Q: The target is the probable leucocin-A immunity protein of Leuconostoc gelidum: MRKNNILLDDAKIYTNKLYLLLIDRKDDAGYGDICDVLFQVSKKLDSTKNVEALINRLVNYIRITASTNRIKFSKDEEAVIIELGVIGQKAGLNGQYMADFSDKSQFYSIFER

The starting antibody Fv, numbered sequentially along its heavy (HC) and light (LC) chains, is: VH: QVQLVQSGAEVKKPGASVKVSCKASGYDSILYKIHWVRQAPGQGLEWMGWINMYFGETNYAQKVQGRVTMTADTSTSTAYMDLRSLRSDDTAVYYCARLRRGSDKIVWGQGTTVTVSS VL: DIVMTQTPLSLSVTPGQPASISCKSSQSLEDSNGLDNLYWYLQKPGQPPQLLIYEASNRASGVPDRFSGSGSGTDFTLKISRVEAEDVGIYYCMQYLGLYVTFGQGTKVEIK

Co-folded model of the target and the binder:
């Protein structure tokens, strides 16, 4: 199996798993925004040119949004976010410094509402 | 706003299968888990599992593991629960539900009576 | 699995008198945010369950203020300050802390 296919498969698995852990709290402050972003990322994973950069932006968004809203993730939720972080770290420093990690709109196309 | 509408009553013989449907109305309904809960006559509520409709991921209760399959059709916003190798103690009302944490936005279907008799 | 134990299993109540139902869990229902994932339902005859209380103490929309929930961790209580005829049915506690759900056995409330 090619290395890129394994990375994409893992990104899908962990993105979907985190979504499933969080979706029941969608109405709570911060959780809704995180779930919306998780869903958009899951839709884009098969078509993105750079899985690592997308996941890096996702993880940073999750951490900032959770901090802002005082969300404390469970042990199971933290484990998944850490696995996503491993994937995102492969993007390197350029992926980290080129985005406003607090901006939800970075995960939506210009043609989405 | 959100409604869950279930398929009609079923009468089955032991050893048969039953497939109950649960159609979710309202936009964004495919984003959530649909839980299945059953209640035998005169008995309490028994959780059977859930499916997330969009991703197709499932989680089954231990007691029904191996006999149940939950599926979904996102184009019709419909979840399905298929219970195989029916026994008389599978006679129950089967509910679908959209459960939530941290809010009162919980919705139950009207229930589907399944009777298993020889 | 988290086991939910209700007591009593049956109550006969004079109209206008209070009622109290206990629910105990085999494990703490407190999540990482300090919230108790305990829910109370009323099931009237022939109907699906109706949510009364979410997160141990919050009344659902439209639920009369004679219903109140309290407790934390493993010990929870539903109180009805003044029982009315429409409150007849079976009351269930439910836990939804993680990825699975368990219910208490139910408490049948009748008017005597």
């Amino acid at each position: 199996m090619r290395k890129n296919n394994i990375l994409l498969d893992d990104a899908k698995i962990y993105t979907n798993k985190l979504y499933l852990l969080l979706i029941d709290r969608k109405d709570d402050a911060g959780y809704g925004d995180i779930c919306d972003v998780l869903f958009q990322v899951s839709k884009k994973l098969d078509s993105t040119k750079n899985v690592e950069a997308l996941i890096n932006r996702l993880v940073n968004y999750i951490r900032i949004t959770a901090s802002t809203n005082r969300i404390k993730f469970s042990k199971d939720e933290e484990a998944v976010i850490i696995e996503l972080g491993v994937i995102g770290q492969k993007a390197g420093l350029n992926g980290q410094y080129m985005a406003d990690f607090s901006d939800k709109s970075q995960f939506y196309s210009i043609f989405e509402r | 706003q959100v409604q869950l509408v279930q398929s009609g009553a079923e009468v089955k013989k032991p050893g048969a299968s039953v497939k109950v449907s649960c159609k979710a109305s309202g936009y964004d309904s495919i984003l959530y888990k649909i839980h299945w809960v059953r209640q035998a006559p005169g008995q309490g509520l028994e959780w059977m599992g859930w499916i997330n409709m969009y991703f197709g991921e499932t989680n089954y209760a231990q007691k029904v593991q191996g006999r149940v399959t939950m599926t979904a059709d996102t184009s019709t916003s419909t979840a399905y629960m298929d219970l195989r190798s029916l026994r008389s103690d599978d006679t129950a009302v089967y509910y679908c539900a959209r459960l939530r944490r941290g809010s009162d936005k919980i919705v139950w279907g009207q229930g589907t009576t399944v009777t298993v008799s020889s | 699995d988290i086991v939910m134990t209700q007591t009593p299993l049956s109550l006969s109540v004079t109209p206008g008198q209070p009622a109290s139902i206990s629910c105990k869990s085999s494990q703490s229902l407190e999540d990482s945010n300090g919230l108790d994932n305990l829910y109370w339902y009323l099931q009237k005859p022939g109907q699906p369950p109706q949510l009364l209380i979410y997160e141990a103490s919050n009344r659902a929309s439209g639920v009369p203020d004679r219903f109140s929930g309290s407790g934390s961790g493993t010990d929870f209580t539903l109180k009805i300050s003044r029982v009315e005829a429409e409150d007849v049915g079976i009351y269930y506690c439910m836990q939804y802390l993680g990825l699975y759900v368990t219910f208490g056995q139910g408490t049948k409330v009748e008017i005597k």

A: All structures and binding outcomes here are computed predictions rather than measurements.

Q: What happens with HC L31K and N52K?

A: The mutant is predicted to bind far worse. HC Leu31 originally touches target Phe39 and hydrogen-bonds through its backbone to target Tyr19, while HC Asn52 rests against target Leu20. Two charges may suit this hydrophobic patch poorly, but the mutant cannot be placed reliably. The start remains the reference.

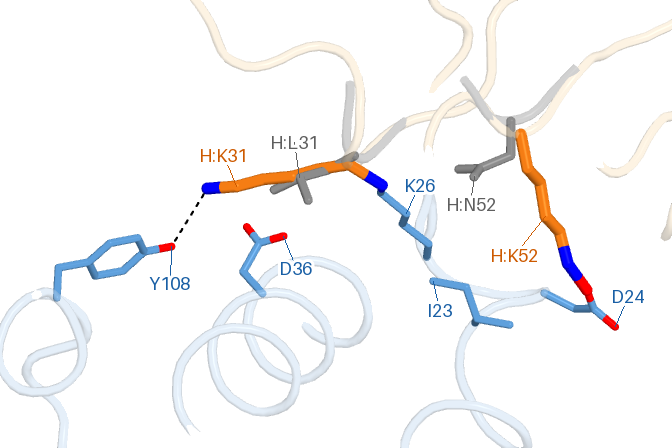
HC L31K and N52K, with the old binder overlaid on the new pose, show old side chains in gray, new in orange, and target Ile23, Asp24, Lys26, Asp36 and Tyr108 in blue. Each close-up shows one of several predicted models, with close polar atoms joined by dashes; the text counts only contacts that most of the models share.

Q: And HC N52Y alone?

A: It is predicted to weaken binding, with some doubt. Tyrosine keeps the target Leu20 contact and adds packing and a hydrogen bond with target Tyr19. However, HC Leu31, Tyr32 and Lys33 each lose a contact, so the ring may displace its neighbours.

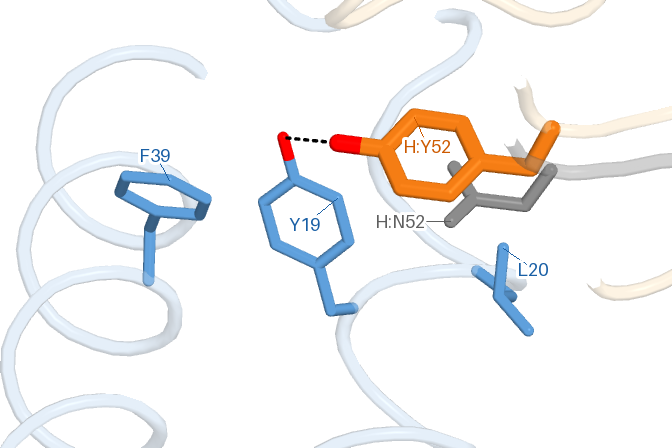
HC N52Y is shown with target Tyr19, Leu20 and Phe39.

Q: What does HC R101K do?

A: This edit is predicted to strengthen binding, and joins the reference. Arginine hydrogen-bonds to the target Leu21 backbone but sits near the positive target Arg25. Lysine instead makes a backbone-to-backbone hydrogen bond with target Asp24 and lies against both that residue and target Arg25, possibly fitting this loop better.

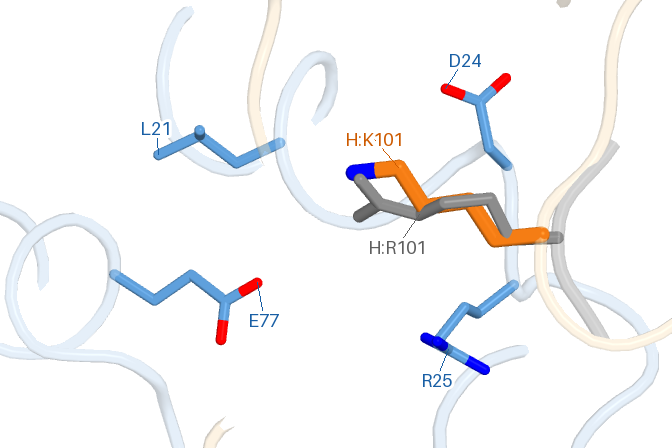
HC R101K appears beside target Leu21, Asp24, Arg25 and Glu77.

Q: How about HC G102S with LC L35K?

A: The mutant is predicted to bind better, and both edits carry forward. Where glycine only grazes the target, HC Ser102 hydrogen-bonds to target Asp28. LC Leu35 brushes target Arg25, and its replacement has no stable contact. The new hydrogen bond plausibly helps offset a lost salt bridge between LC Glu55 and target Arg25, though neither edit is isolated.

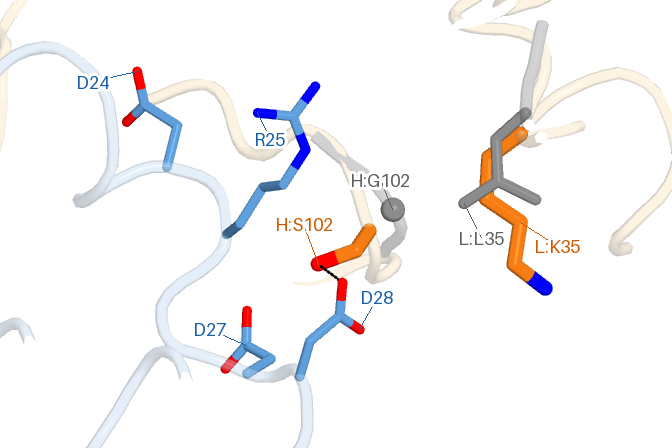
HC G102S and LC L35K are shown with target Asp24, Arg25, Asp27 and Asp28.

Q: What about HC T58A with LC D36N?

A: Together they are predicted to weaken binding. Neither position consistently touches the target before or after, so direct contacts do not explain it. HC Leu31 loses its hold on target Tyr19 and Phe39, which suggests an indirect shift.

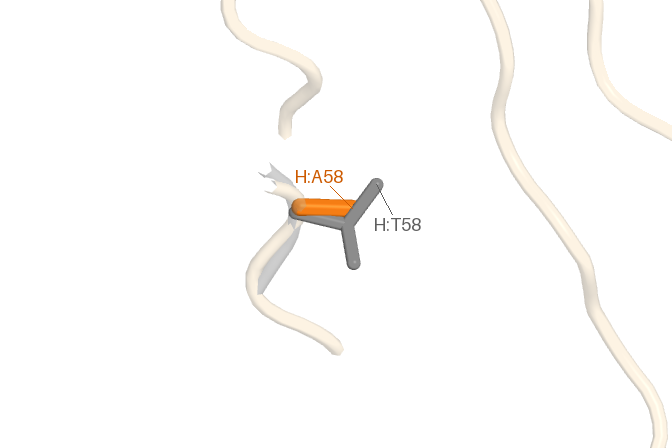
HC T58A is shown with no target residue near enough to draw.

Q: How do HC Y54V and K105N fare?

A: This mutant is predicted to bind far worse. Valine still meets target Phe39, as tyrosine does, but offers less surface. Asparagine gives up the salt bridge from HC Lys105 to target Asp27. Either change could contribute.

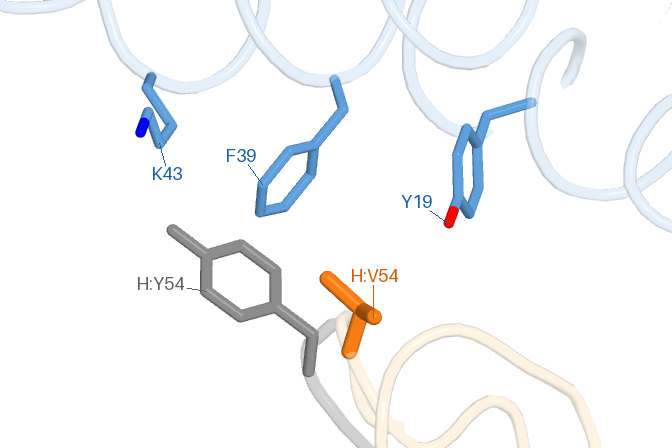
HC Y54V appears with target Tyr19, Phe39 and Lys43.

Q: And HC N52F with K101R?

A: The pair is predicted to weaken binding slightly. Phenylalanine reaches target Tyr19 as well as Leu20, and arginine adds a salt bridge to target Asp24, while HC Phe55 loses target Ser42. Given those gains, the contacts do not readily explain the decline.

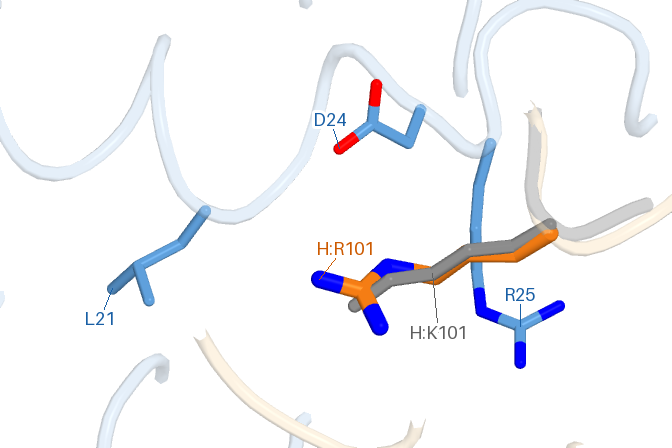
HC K101R is drawn with target Leu21, Asp24 and Arg25.

Q: What does HC K101H give?

A: The histidine mutant is predicted to bind worse. It keeps lysine's backbone bond to target Asp24 and replaces the like-charge pairing with target Arg25 by a hydrogen bond. Relieving that repulsion is apparently not enough; the lost packing of HC Ser103 against target Asp27 may matter.

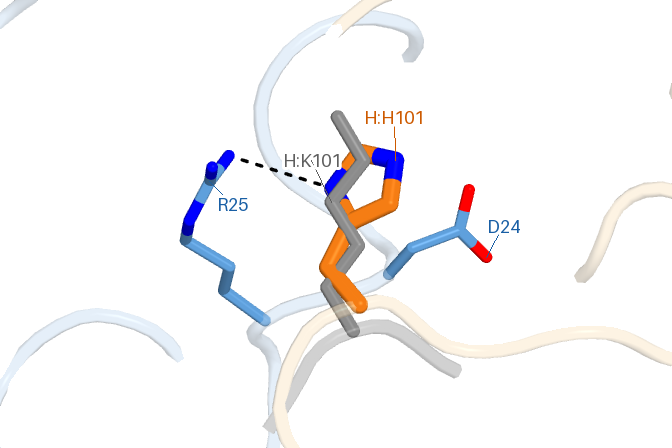
HC K101H sits beside target Asp24 and Arg25.

Q: What about LC D31K and N33R?

A: They are predicted to weaken binding greatly. In the reference, LC Asp31 forms a salt bridge with target Arg25, and LC Asn33 hydrogen-bonds to target Tyr31 and the target Lys72 backbone. The mutant's pose is uncertain, but positive charges facing this basic patch plausibly repel it.

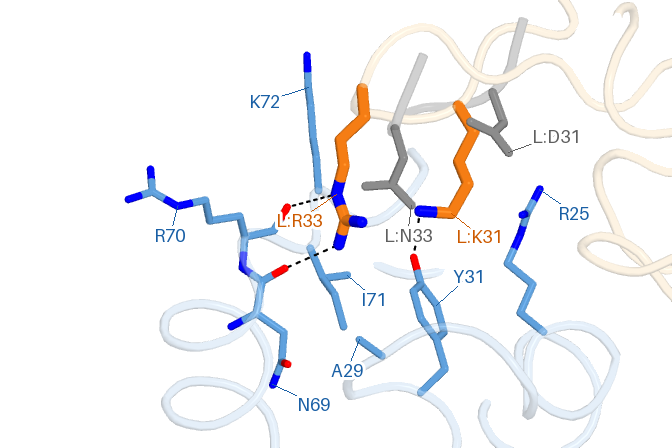
LC D31K and N33R are shown with target residues including Arg25, Tyr31, Arg70 and Lys72.

Q: And LC S32V?

A: Predicted binding is essentially unchanged, so the reference keeps serine. Valine loses serine's hydrogen bonds to the backbone of target Lys72 and Ser74, but still touches both and adds target Phe73. Packing may compensate for the lost bonds.

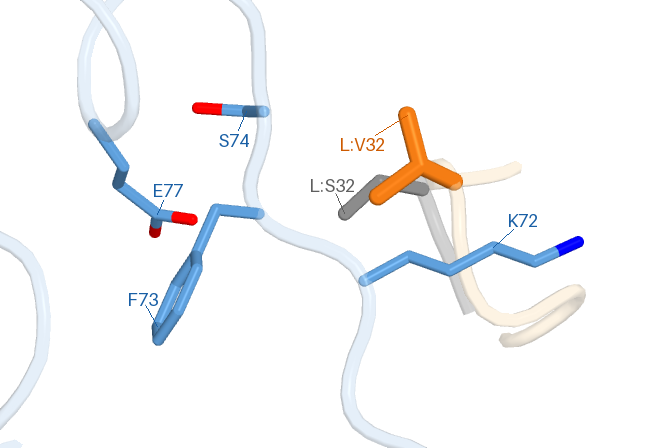
LC S32V appears with target Lys72, Phe73, Ser74 and Glu77.

Q: What comes of HC R100M with LC N37M?

A: The mutant is predicted to bind slightly better and becomes the reference. HC Met100 trades arginine's salt bridge with target Asp27 for packing against target Asp24, which HC Lys33 now also leans on. LC position 37 only skims target Arg25 either way. A closer fit around target Asp24 may help, but the edits cannot be separated.

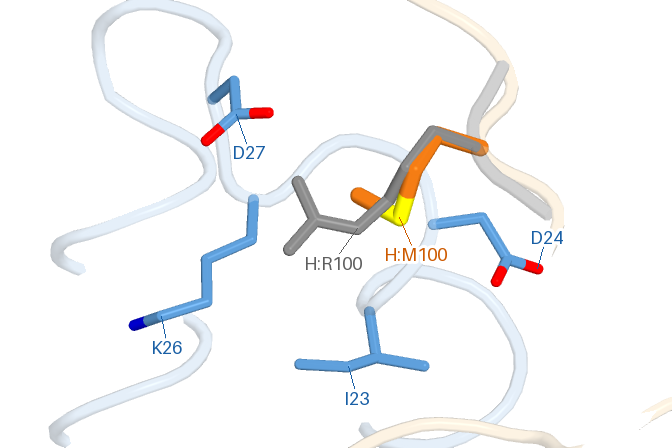
HC R100M is shown with target Ile23, Asp24, Lys26 and Asp27.

Q: What if HC K101R and S102G restore the starting residues there?

A: That is predicted to weaken binding. Arginine gains a salt bridge to target Asp24 but stops packing against target Arg25, and glycine loses the hydrogen bond to target Asp28. HC Trp50 also leaves target Leu20. These losses seem to outweigh the added charge pair.

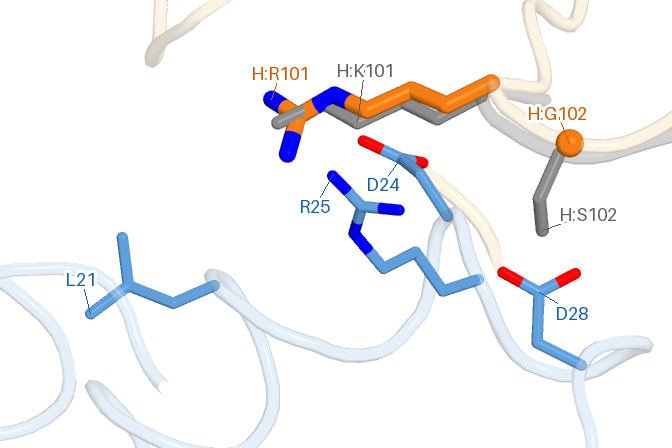
HC K101R and S102G appear with target Leu21, Asp24, Arg25 and Asp28.

Q: How about HC F55Y with LC S32L?

A: This mutant is predicted to bind far worse. Tyrosine keeps target Asn16 and Tyr19 and turns packing against target Ser42 into a hydrogen bond. Leucine loses serine's bonds to the target backbone and touches only target Ser74, without valine's extra packing. HC Ser102 also loses its bond to target Asp28. Either larger side chain might shift the interface.

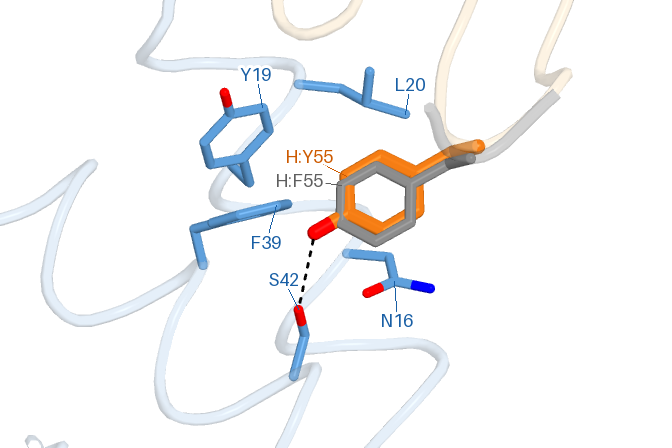
HC F55Y is drawn with target Asn16, Tyr19, Leu20, Phe39 and Ser42.

Q: And HC K105N with LC M37L?

A: The mutant is predicted to bind about equally well, and the reference stands. HC Lys105 now only rests against target Asp27, so asparagine has no salt bridge to lose, and LC position 37 remains marginal. This casts suspicion on HC Y54V in the earlier pairing, although the background differs.

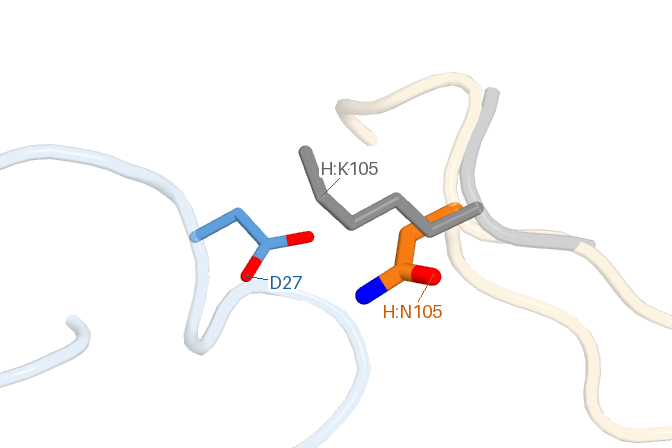
HC K105N is shown beside target Asp27.

Q: What does LC N33M do?

A: It is predicted to weaken binding. Methionine lies against target Ile71 and Lys72 but loses asparagine's hydrogen bonds to target Tyr31 and the target Lys72 backbone. Here, packing seems a poor substitute for polar contacts.

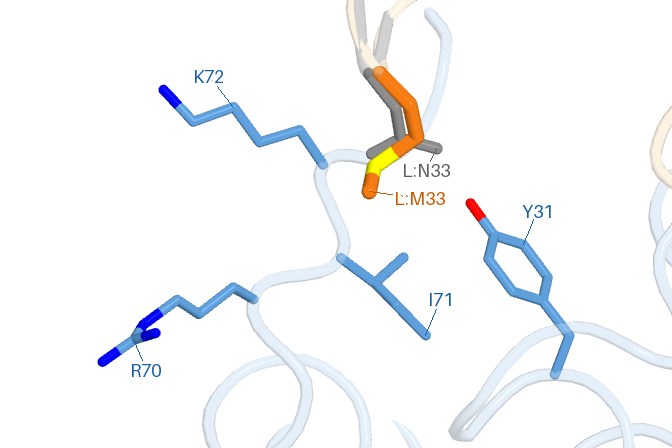
LC N33M appears with target Tyr31, Arg70, Ile71 and Lys72.

Q: Which design is best overall?

A: The one carrying HC R100M, R101K and G102S with LC L35K and N37M, which is predicted to bind far better than the start: VH: QVQLVQSGAEVKKPGASVKVSCKASGYDSILYKIHWVRQAPGQGLEWMGWINMYFGETNYAQKVQGRVTMTADTSTSTAYMDLRSLRSDDTAVYYCARLMKSSDKIVWGQGTTVTVSS VL: DIVMTQTPLSLSVTPGQPASISCKSSQSLEDSNGKDMLYWYLQKPGQPPQLLIYEASNRASGVPDRFSGSGSGTDFTLKISRVEAEDVGIYYCMQYLGLYVTFGQGTKVEIK

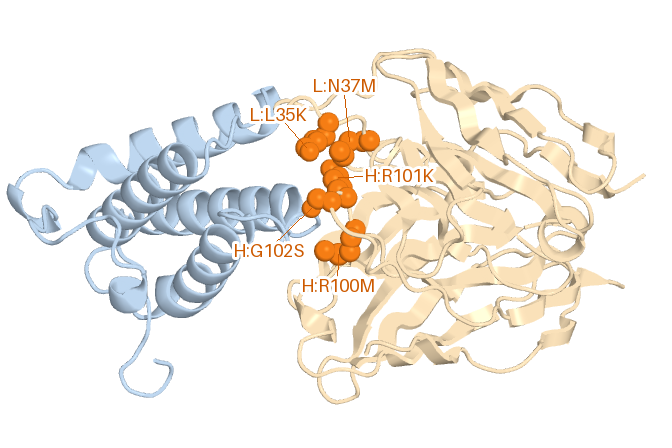
The final complex shows the target in pale blue, the binder in pale orange and the side chains changed from the start as orange spheres.

Q: What does this target want from a binder?

A: The predictions favor hydrophobic and aromatic cover for target Tyr19, Leu20 and Phe39, supplied by HC Leu31, Trp50, Tyr54 and Phe55, with a compact asparagine at HC 52.

Along the target loop from Asp24 to Asp28, they favor salt bridges from HC Lys33 to target Asp24 and from LC Asp31 to target Arg25, and lysine over arginine or histidine at HC 101. Packing from HC Met100 and a hydroxyl from HC Ser102 also look useful, though only paired edits support them. Near target Lys72, they favor a hydrogen-bonding asparagine at LC 33 and a small residue, serine or valine, at LC 32.

They argue against adding positive charge at the hydrophobic patch or at LC 31 and 33, and against assuming that extra contacts from a bulkier residue will repay what its neighbours lose.